Student: The target is a DUF4351 domain-containing protein from Cyanophyceae: MPLLSRMEERGLQQGVERGTRQTRQSDIIRILQIRFETVPPELINAINSLEDISELQNLIVTSVTTNSLADFGQILSQNRNSDGSV

The starting nanobody is: QVQLQESGGGLVQAGGSLRLSCAASGRTFSIQPVGWFRQAPGTEREFVAAIMVYSGNTYYADSVKGRFTISIDKAKNTVYLQMNSLKPEDTAVYYCAALVQEYGGRYTLYWGQGTQVTVSS

Predicted complex (target, then binder):
Amino acid sequence: MPLLSRMEERGLQQGVERGTRQTRQSDIIRILQIRFETVPPELINAINSLEDISELQNLIVTSVTTNSLADFGQILSQNRNSDGSV
Amino acid sequence: QVQLQESGGGLVQAGGSLRLSCAASGRTFSIQPVGWFRQAPGTEREFVAAIMVYSGNTYYADSVKGRFTISIDKAKNTVYLQMNSLKPEDTAVYYCAALVQEYGGRYTLYWGQGTQVTVSS
């Protein structure tokens, strides 16, 4: 098909967004593992539940620059609380 | 022992282009990831771009997306930042940063000394 229908275009966009989220989640976890060796399962689950693509990119930067897993976890908790409130 | 060396900064007119280079020297087992940050006077250092060397994944700040391209030459151990369509607000000191695994050690964050980019209107 040379042209996509409106439904096919929406499906493709959702697939790209899902792939982008999964890639960013994986990179965050990988970076934390190479820096700190052991990443608690609770933290992995929290990262894997975060869907905001822009926030995930910010967390990639944070995973590189953070001083500790505790500091990273605190930043992640603040972001999740902010998403829950206005 | 490990040193990151930036080069390629300078003065350029708005709309122009520059290519920054970041080379790692010293004894290293691996470098991952590599990124660029920038800082203008009176501001906090901000993220510009990064490449995950192990996967090739690239990331860009929204303010530079579509204008800047990060790439790596693994044979030369050099990371590049191609900066096109430069704007005065891109004026800053640009820093290379990398996580480097030293001999027998964990990955540690290293920063270069910085290279000045000045974009005139």

Every structure and binding outcome here is predicted, not measured.

What happens with binder tyrosine 59 to tryptophan and tyrosine 107 to methionine, numbering sequentially along each chain?

Tutor: Predicted affinity falls sharply, so the start remains the running best. Tyr59, in CDR2, hydrogen-bonds to target Asp27 and rests against Arg24, Gln57 and Ile60, while Tyr107, in CDR3, meets target Ile34. The variant has no reliable pose; tryptophan may be too bulky.

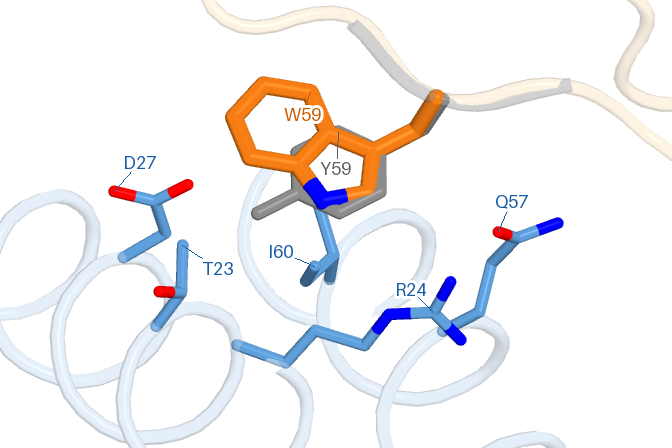
Tyrosine 59 (gray) to tryptophan (orange), with target Arg24, Asp27, Gln57 and Ile60 in blue. Here and below, any dashes link polar atoms that lie close in one sampled model; a bond that most other predictions lack is treated as absent in the text.

Student: What about the binder's isoleucine 31 to alanine and asparagine 57 to serine?

Tutor: The pair is predicted to be strongly deleterious, leaving placement uncertain. Binder Ile31 has no consistent contact, but Asn57 hydrogen-bonds to target Asp27, which the shorter serine may struggle to reach.

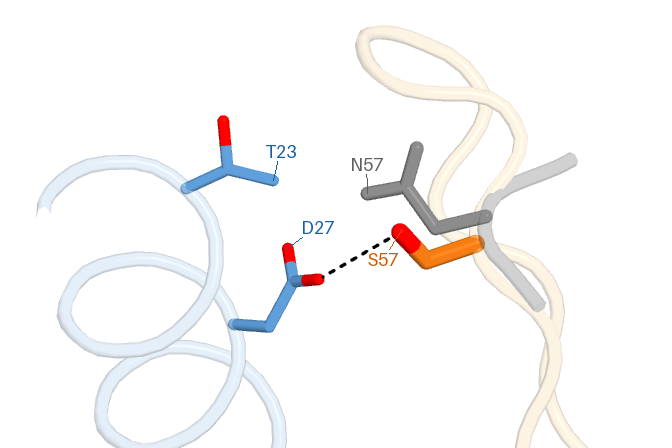
Asparagine 57 to serine, beside target Thr23 and Asp27.

Student: And tyrosine 54 to valine with tyrosine 59 to histidine?

Tutor: Predicted affinity falls, and no dependable pose emerges. Both tyrosines hydrogen-bond to target Asp27, so removing their hydroxyls plausibly leaves that carboxylate short of partners.

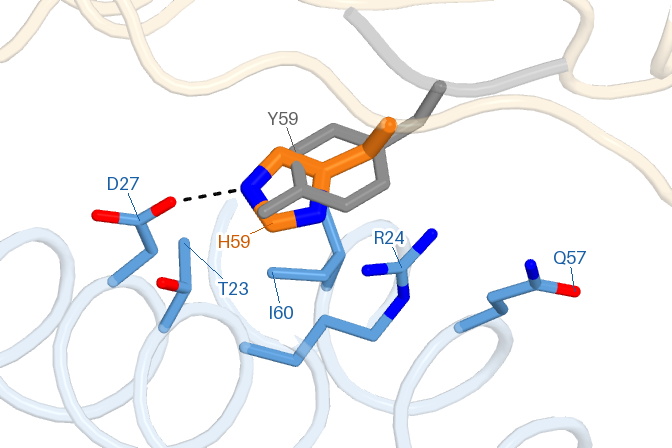
Tyrosine 59 to histidine, near target Arg24, Asp27 and Ile60.

Student: Proline 33 to lysine and tyrosine 54 to threonine?

Tutor: They are predicted to impair binding severely. Pro33, in CDR1, lies against target Ile31 and Val64, a greasy surface probably unsuited to a charge. Threonine may also miss target Asp27, though the new contacts are uncertain.

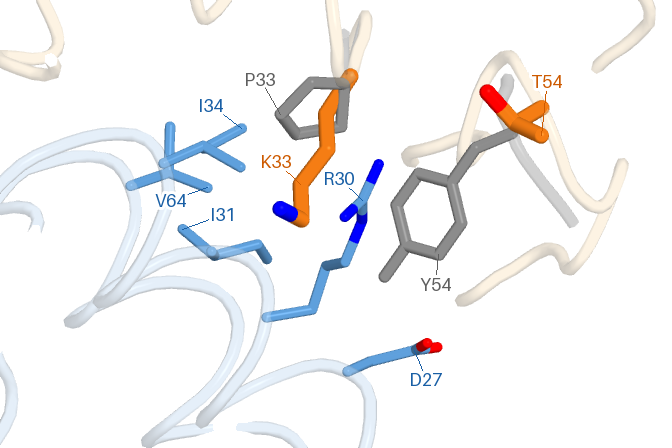
Proline 33 to lysine and tyrosine 54 to threonine, with target Asp27, Ile31 and Val64.

Student: How about methionine 52 to phenylalanine and tyrosine 107 to phenylalanine?

Tutor: Predicted affinity rises, and this design becomes the running best. Phe52 keeps methionine's contacts with target Asp27 and Ile31 and adds Ile60, perhaps filling that hydrophobic patch better. Phe107 stays against target Ile34 and gains a backbone-to-backbone hydrogen bond with it. Either substitution could be responsible.

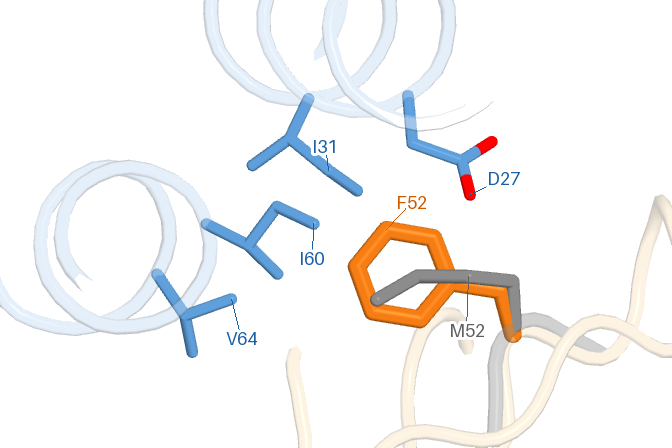
Methionine 52 to phenylalanine, among target Asp27, Ile31 and Ile60.

Student: From there, glutamine 32 to glutamate, proline 33 to leucine and leucine 99 to tryptophan?

Tutor: Together they are predicted to be beneficial, and all three join the running best. Gln32 only grazes target Ile34, whereas Glu32 leans on it and forms a salt bridge with target Arg30. Leu33 trades proline's contacts for the same Ile34. In CDR3, Leu99 touches target Ile31, Arg35 and Val64, while Trp99 covers Ile34 and Arg35.

The binder also shifts: its framework Phe47 gains target Val64 and Thr65, Phe52 exchanges target Ile60 for Arg30, and Tyr54 loses its bond to target Asp27. Charge pairing and burial of Ile34 may outweigh the losses.

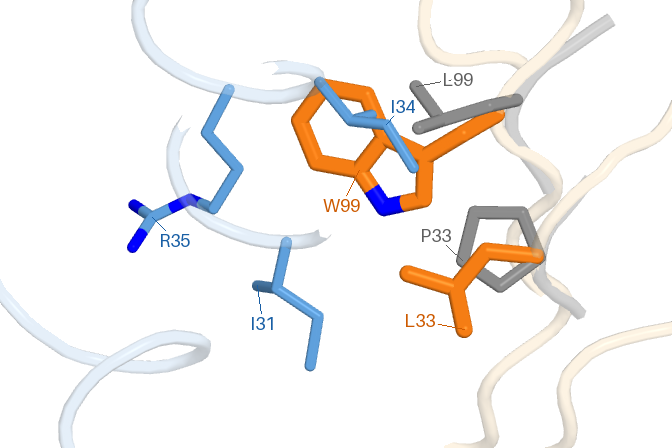
Leucine 99 to tryptophan and proline 33 to leucine, with target Ile31, Ile34 and Arg35.

Student: What of tyrosine 59 to leucine and tryptophan 99 to phenylalanine?

Tutor: Predicted affinity drops steeply, with no trustworthy pose. Leucine cannot supply tyrosine's hydrogen bond to target Asp27, and a smaller ring may cover target Ile34 and Arg35 less well.

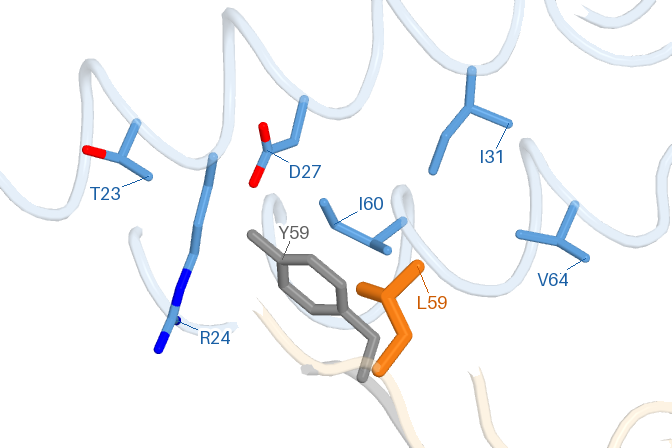
Tyrosine 59 to leucine, near target Asp27 and Ile60.

Student: Glutamate 32 to valine, phenylalanine 52 to tryptophan and tyrosine 59 to phenylalanine?

Tutor: These are predicted to be highly deleterious. The groups that bond to target Arg30 and Asp27 disappear from positions 32 and 59, and tryptophan might crowd target Ile31, although the placement is unresolved.

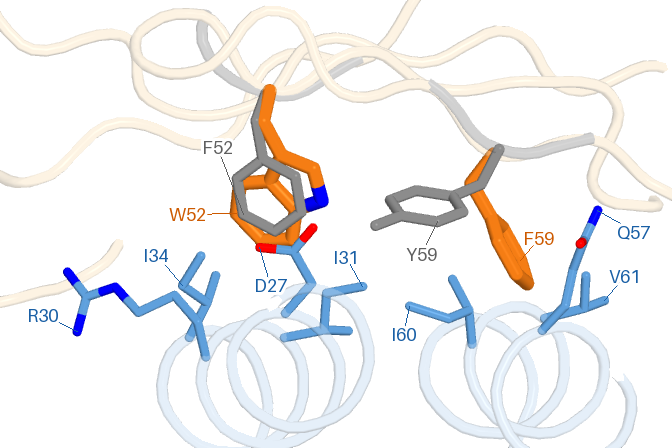
Phenylalanine 52 to tryptophan and tyrosine 59 to phenylalanine, with target Asp27, Arg30, Ile31 and Ile60.

Student: And asparagine 57 to serine with tryptophan 99 to leucine?

Tutor: Predicted affinity falls far below the running best. Ser57 merely brushes target Thr23 and Asp27, without asparagine's hydrogen bond. Leu99 still meets target Ile34 and Arg35, but the binder moves, and its Phe47 leaves target Val64 and Thr65. Both losses may matter.

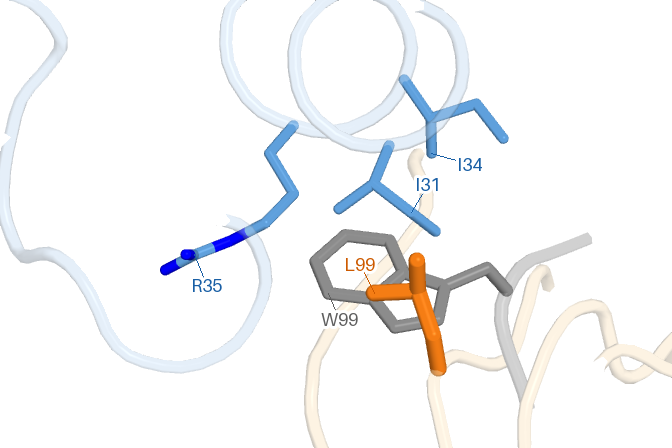
Tryptophan 99 to leucine, beside target Ile34 and Arg35.

Student: How do glutamate 32 to glutamine and glutamine 101 to arginine fare?

Tutor: They are predicted to impair binding. The salt bridge to target Arg30 becomes a hydrogen bond, Arg101 lacks glutamine's faint touch there, and binder Phe107 also loses contact with that arginine. This suggests the negative charge helps, without isolating it.

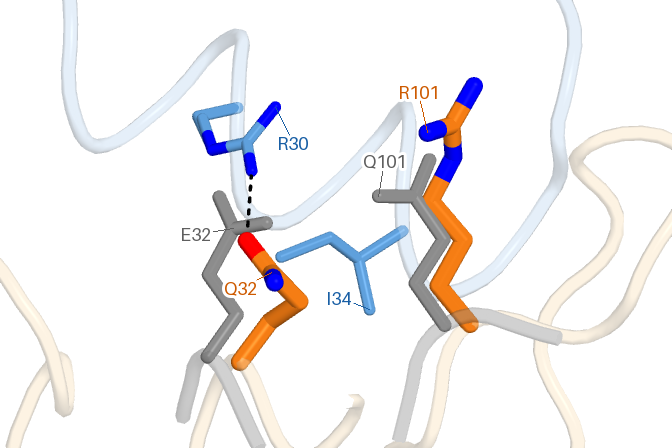
Glutamate 32 to glutamine and glutamine 101 to arginine, near target Arg30 and Ile34.

Student: Glutamate 32 to isoleucine, arginine 106 to phenylalanine and phenylalanine 107 to threonine?

Tutor: Predicted affinity plunges, and the binder has no clear placement. Two salt bridges become impossible, Glu32 to target Arg30 and Arg106 to target Glu37, and threonine probably covers less of target Ile34.

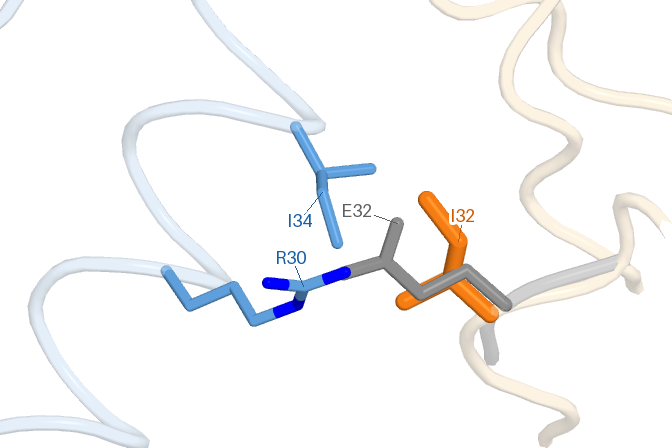
Glutamate 32 to isoleucine, beside target Arg30 and Ile34.

Student: What about phenylalanine 52 to methionine and tryptophan 99 to leucine?

Tutor: Restoring these starting residues is predicted to be strongly deleterious. Met52 keeps target Asp27 and Ile31 but loses Arg30, while Leu99 retains tryptophan's partners. Binder Phe47 loses target Val64 and Thr65, and Arg106 its packing against target Glu37, so the aromatics may help seat the wider interface.

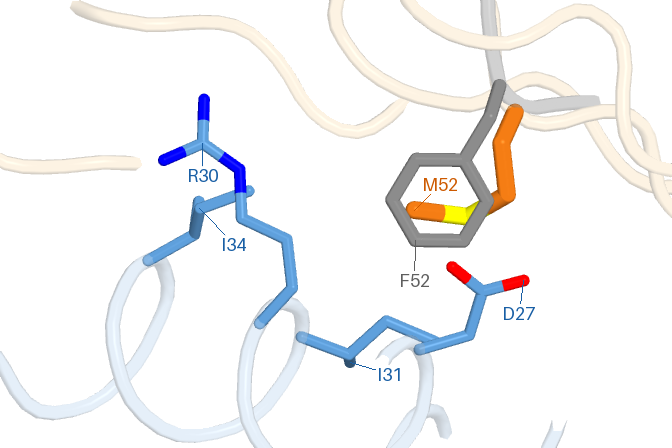
Phenylalanine 52 to methionine, with target Asp27, Arg30 and Ile31.

Student: Glutamate 32 to aspartate and tyrosine 59 to valine?

Tutor: Predicted affinity falls greatly, without a credible pose. Aspartate keeps the charge but may not reach target Arg30, and valine's side chain cannot hydrogen-bond to target Asp27.

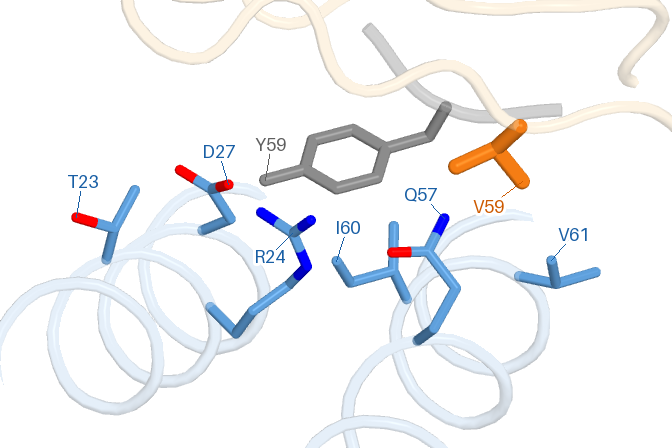
Tyrosine 59 to valine, near target Asp27 and Ile60.

Student: And glutamate 32 to tryptophan, arginine 106 to glutamine and phenylalanine 107 to tyrosine?

Tutor: They are predicted to impair binding markedly. The new contacts are unclear, but removing the charges that pair with target Arg30 and Glu37 is a plausible cause. The added hydroxyl's effect cannot be separated.

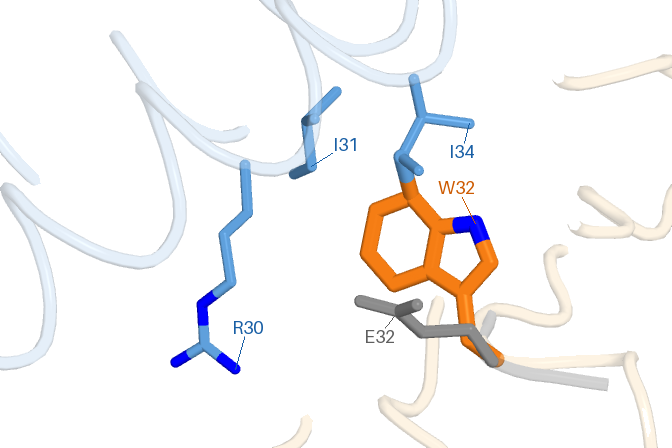
Glutamate 32 to tryptophan, with target Arg30, Ile31 and Ile34.

Student: Phenylalanine 52 to isoleucine, tyrosine 59 to phenylalanine and phenylalanine 107 to leucine?

Tutor: A large fall in affinity is predicted. Ile52 keeps the same neighbors, and Phe59 still lies against target Asp27 and Ile60, but without the hydrogen bond. Leu107 holds target Ile34 and loses Arg30. Extra packing elsewhere, including binder Leu33 against target Ile31 and Arg35, apparently cannot compensate.

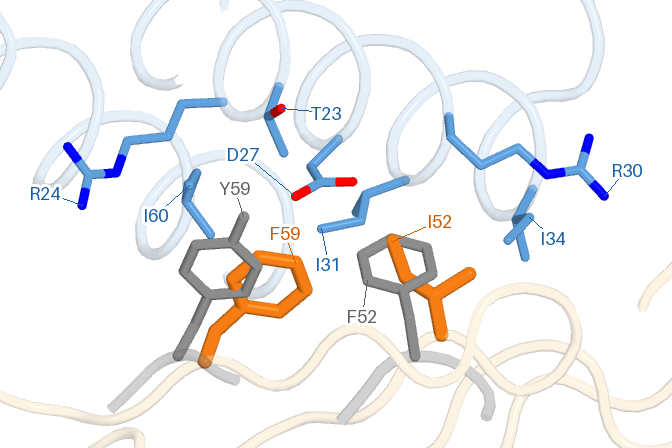
Tyrosine 59 to phenylalanine and phenylalanine 52 to isoleucine, among target Asp27, Arg30, Ile31 and Ile60.

Student: What of glutamine 101 to lysine and leucine 109 to glutamate?

Tutor: The pair is predicted to be neutral, so the running best stays. Lys101 puts a like charge near target Arg30, and neither residue at 109 steadily touches the target. Binder Phe47 and Phe107 lose target Thr65 and Arg30, respectively. The contacts don't explain why this is tolerated.

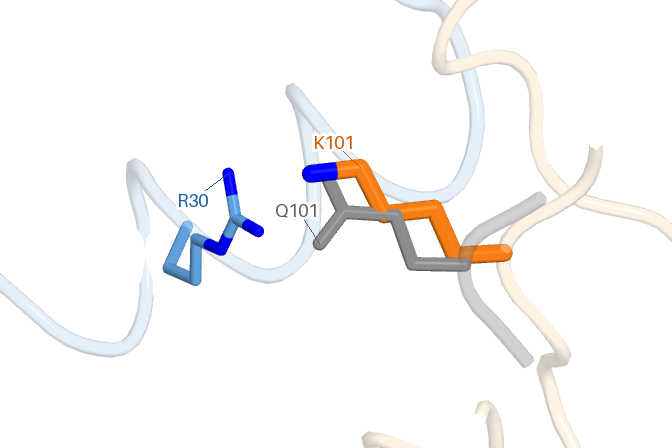
Glutamine 101 to lysine, beside target Arg30.

Student: Glutamate 32 to tryptophan with phenylalanine 52 to tyrosine?

Tutor: This is predicted to be severely deleterious, leaving the pose in doubt. Tryptophan cannot form the salt bridge to target Arg30, and tyrosine's hydroxyl may fit poorly near target Ile31.

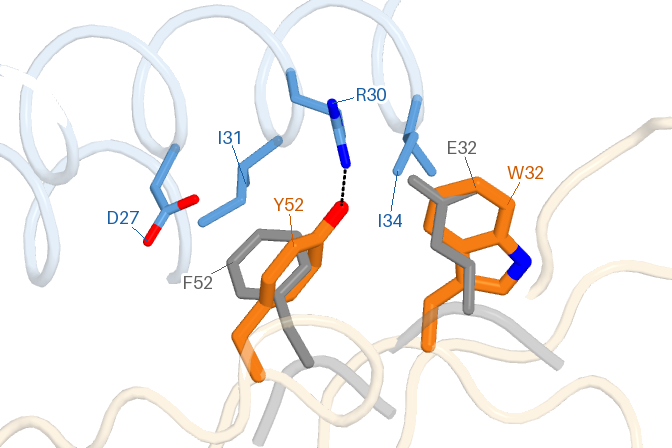
Phenylalanine 52 to tyrosine and glutamate 32 to tryptophan, with target Arg30, Ile31 and Ile34.

Student: How about tyrosine 59 to histidine, tryptophan 99 to leucine and phenylalanine 107 to tyrosine?

Tutor: Predicted affinity falls sharply, with no convincing arrangement. Histidine may miss the bond to target Asp27, while the other substitutions could disturb packing around target Ile34.

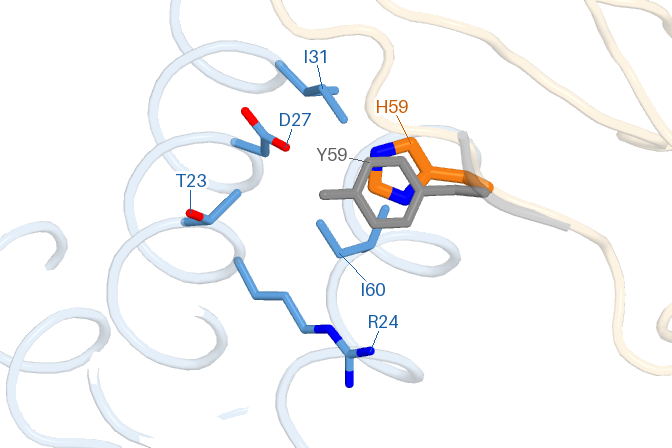
Tyrosine 59 to histidine, near target Asp27, Ile31 and Ile60.

Student: Which design is best overall?

Tutor: The one carrying Glu32, Leu33, Phe52, Trp99 and Phe107. Its predicted binding is far better than the start's, with moderate confidence in the interface: QVQLQESGGGLVQAGGSLRLSCAASGRTFSIELVGWFRQAPGTEREFVAAIFVYSGNTYYADSVKGRFTISIDKAKNTVYLQMNSLKPEDTAVYYCAAWVQEYGGRFTLYWGQGTQVTVSS

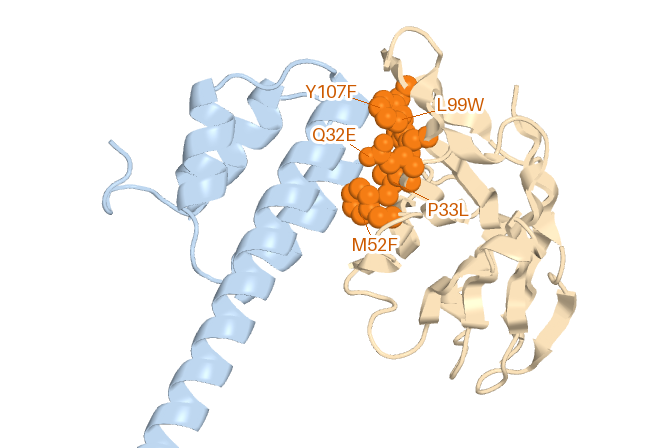
The final complex, with the target pale blue, the binder pale orange and the substituted side chains as orange spheres.

Student: So what does this target want from a binder?

Tutor: The predictions favor hydrophobic cover for its helices, bordered by matched polar groups. That means aromatic Phe52 against target Ile31; Leu33, Trp99 and Phe107 around target Ile34; and framework Phe37 and Phe47 over the target's Val61, Val64 and Thr65 patch. They favor hydrogen-bond donors, Asn57 and Tyr59, for target Asp27, and complementary charges, Glu32 for target Arg30 and Arg106 for target Glu37.

They disfavor removing those donors or charges, shrinking Trp99, or replacing Phe52. Every design that replaces Tyr59 has lower predicted affinity, but substitutions always come in groups here, so each single-position preference remains an inference.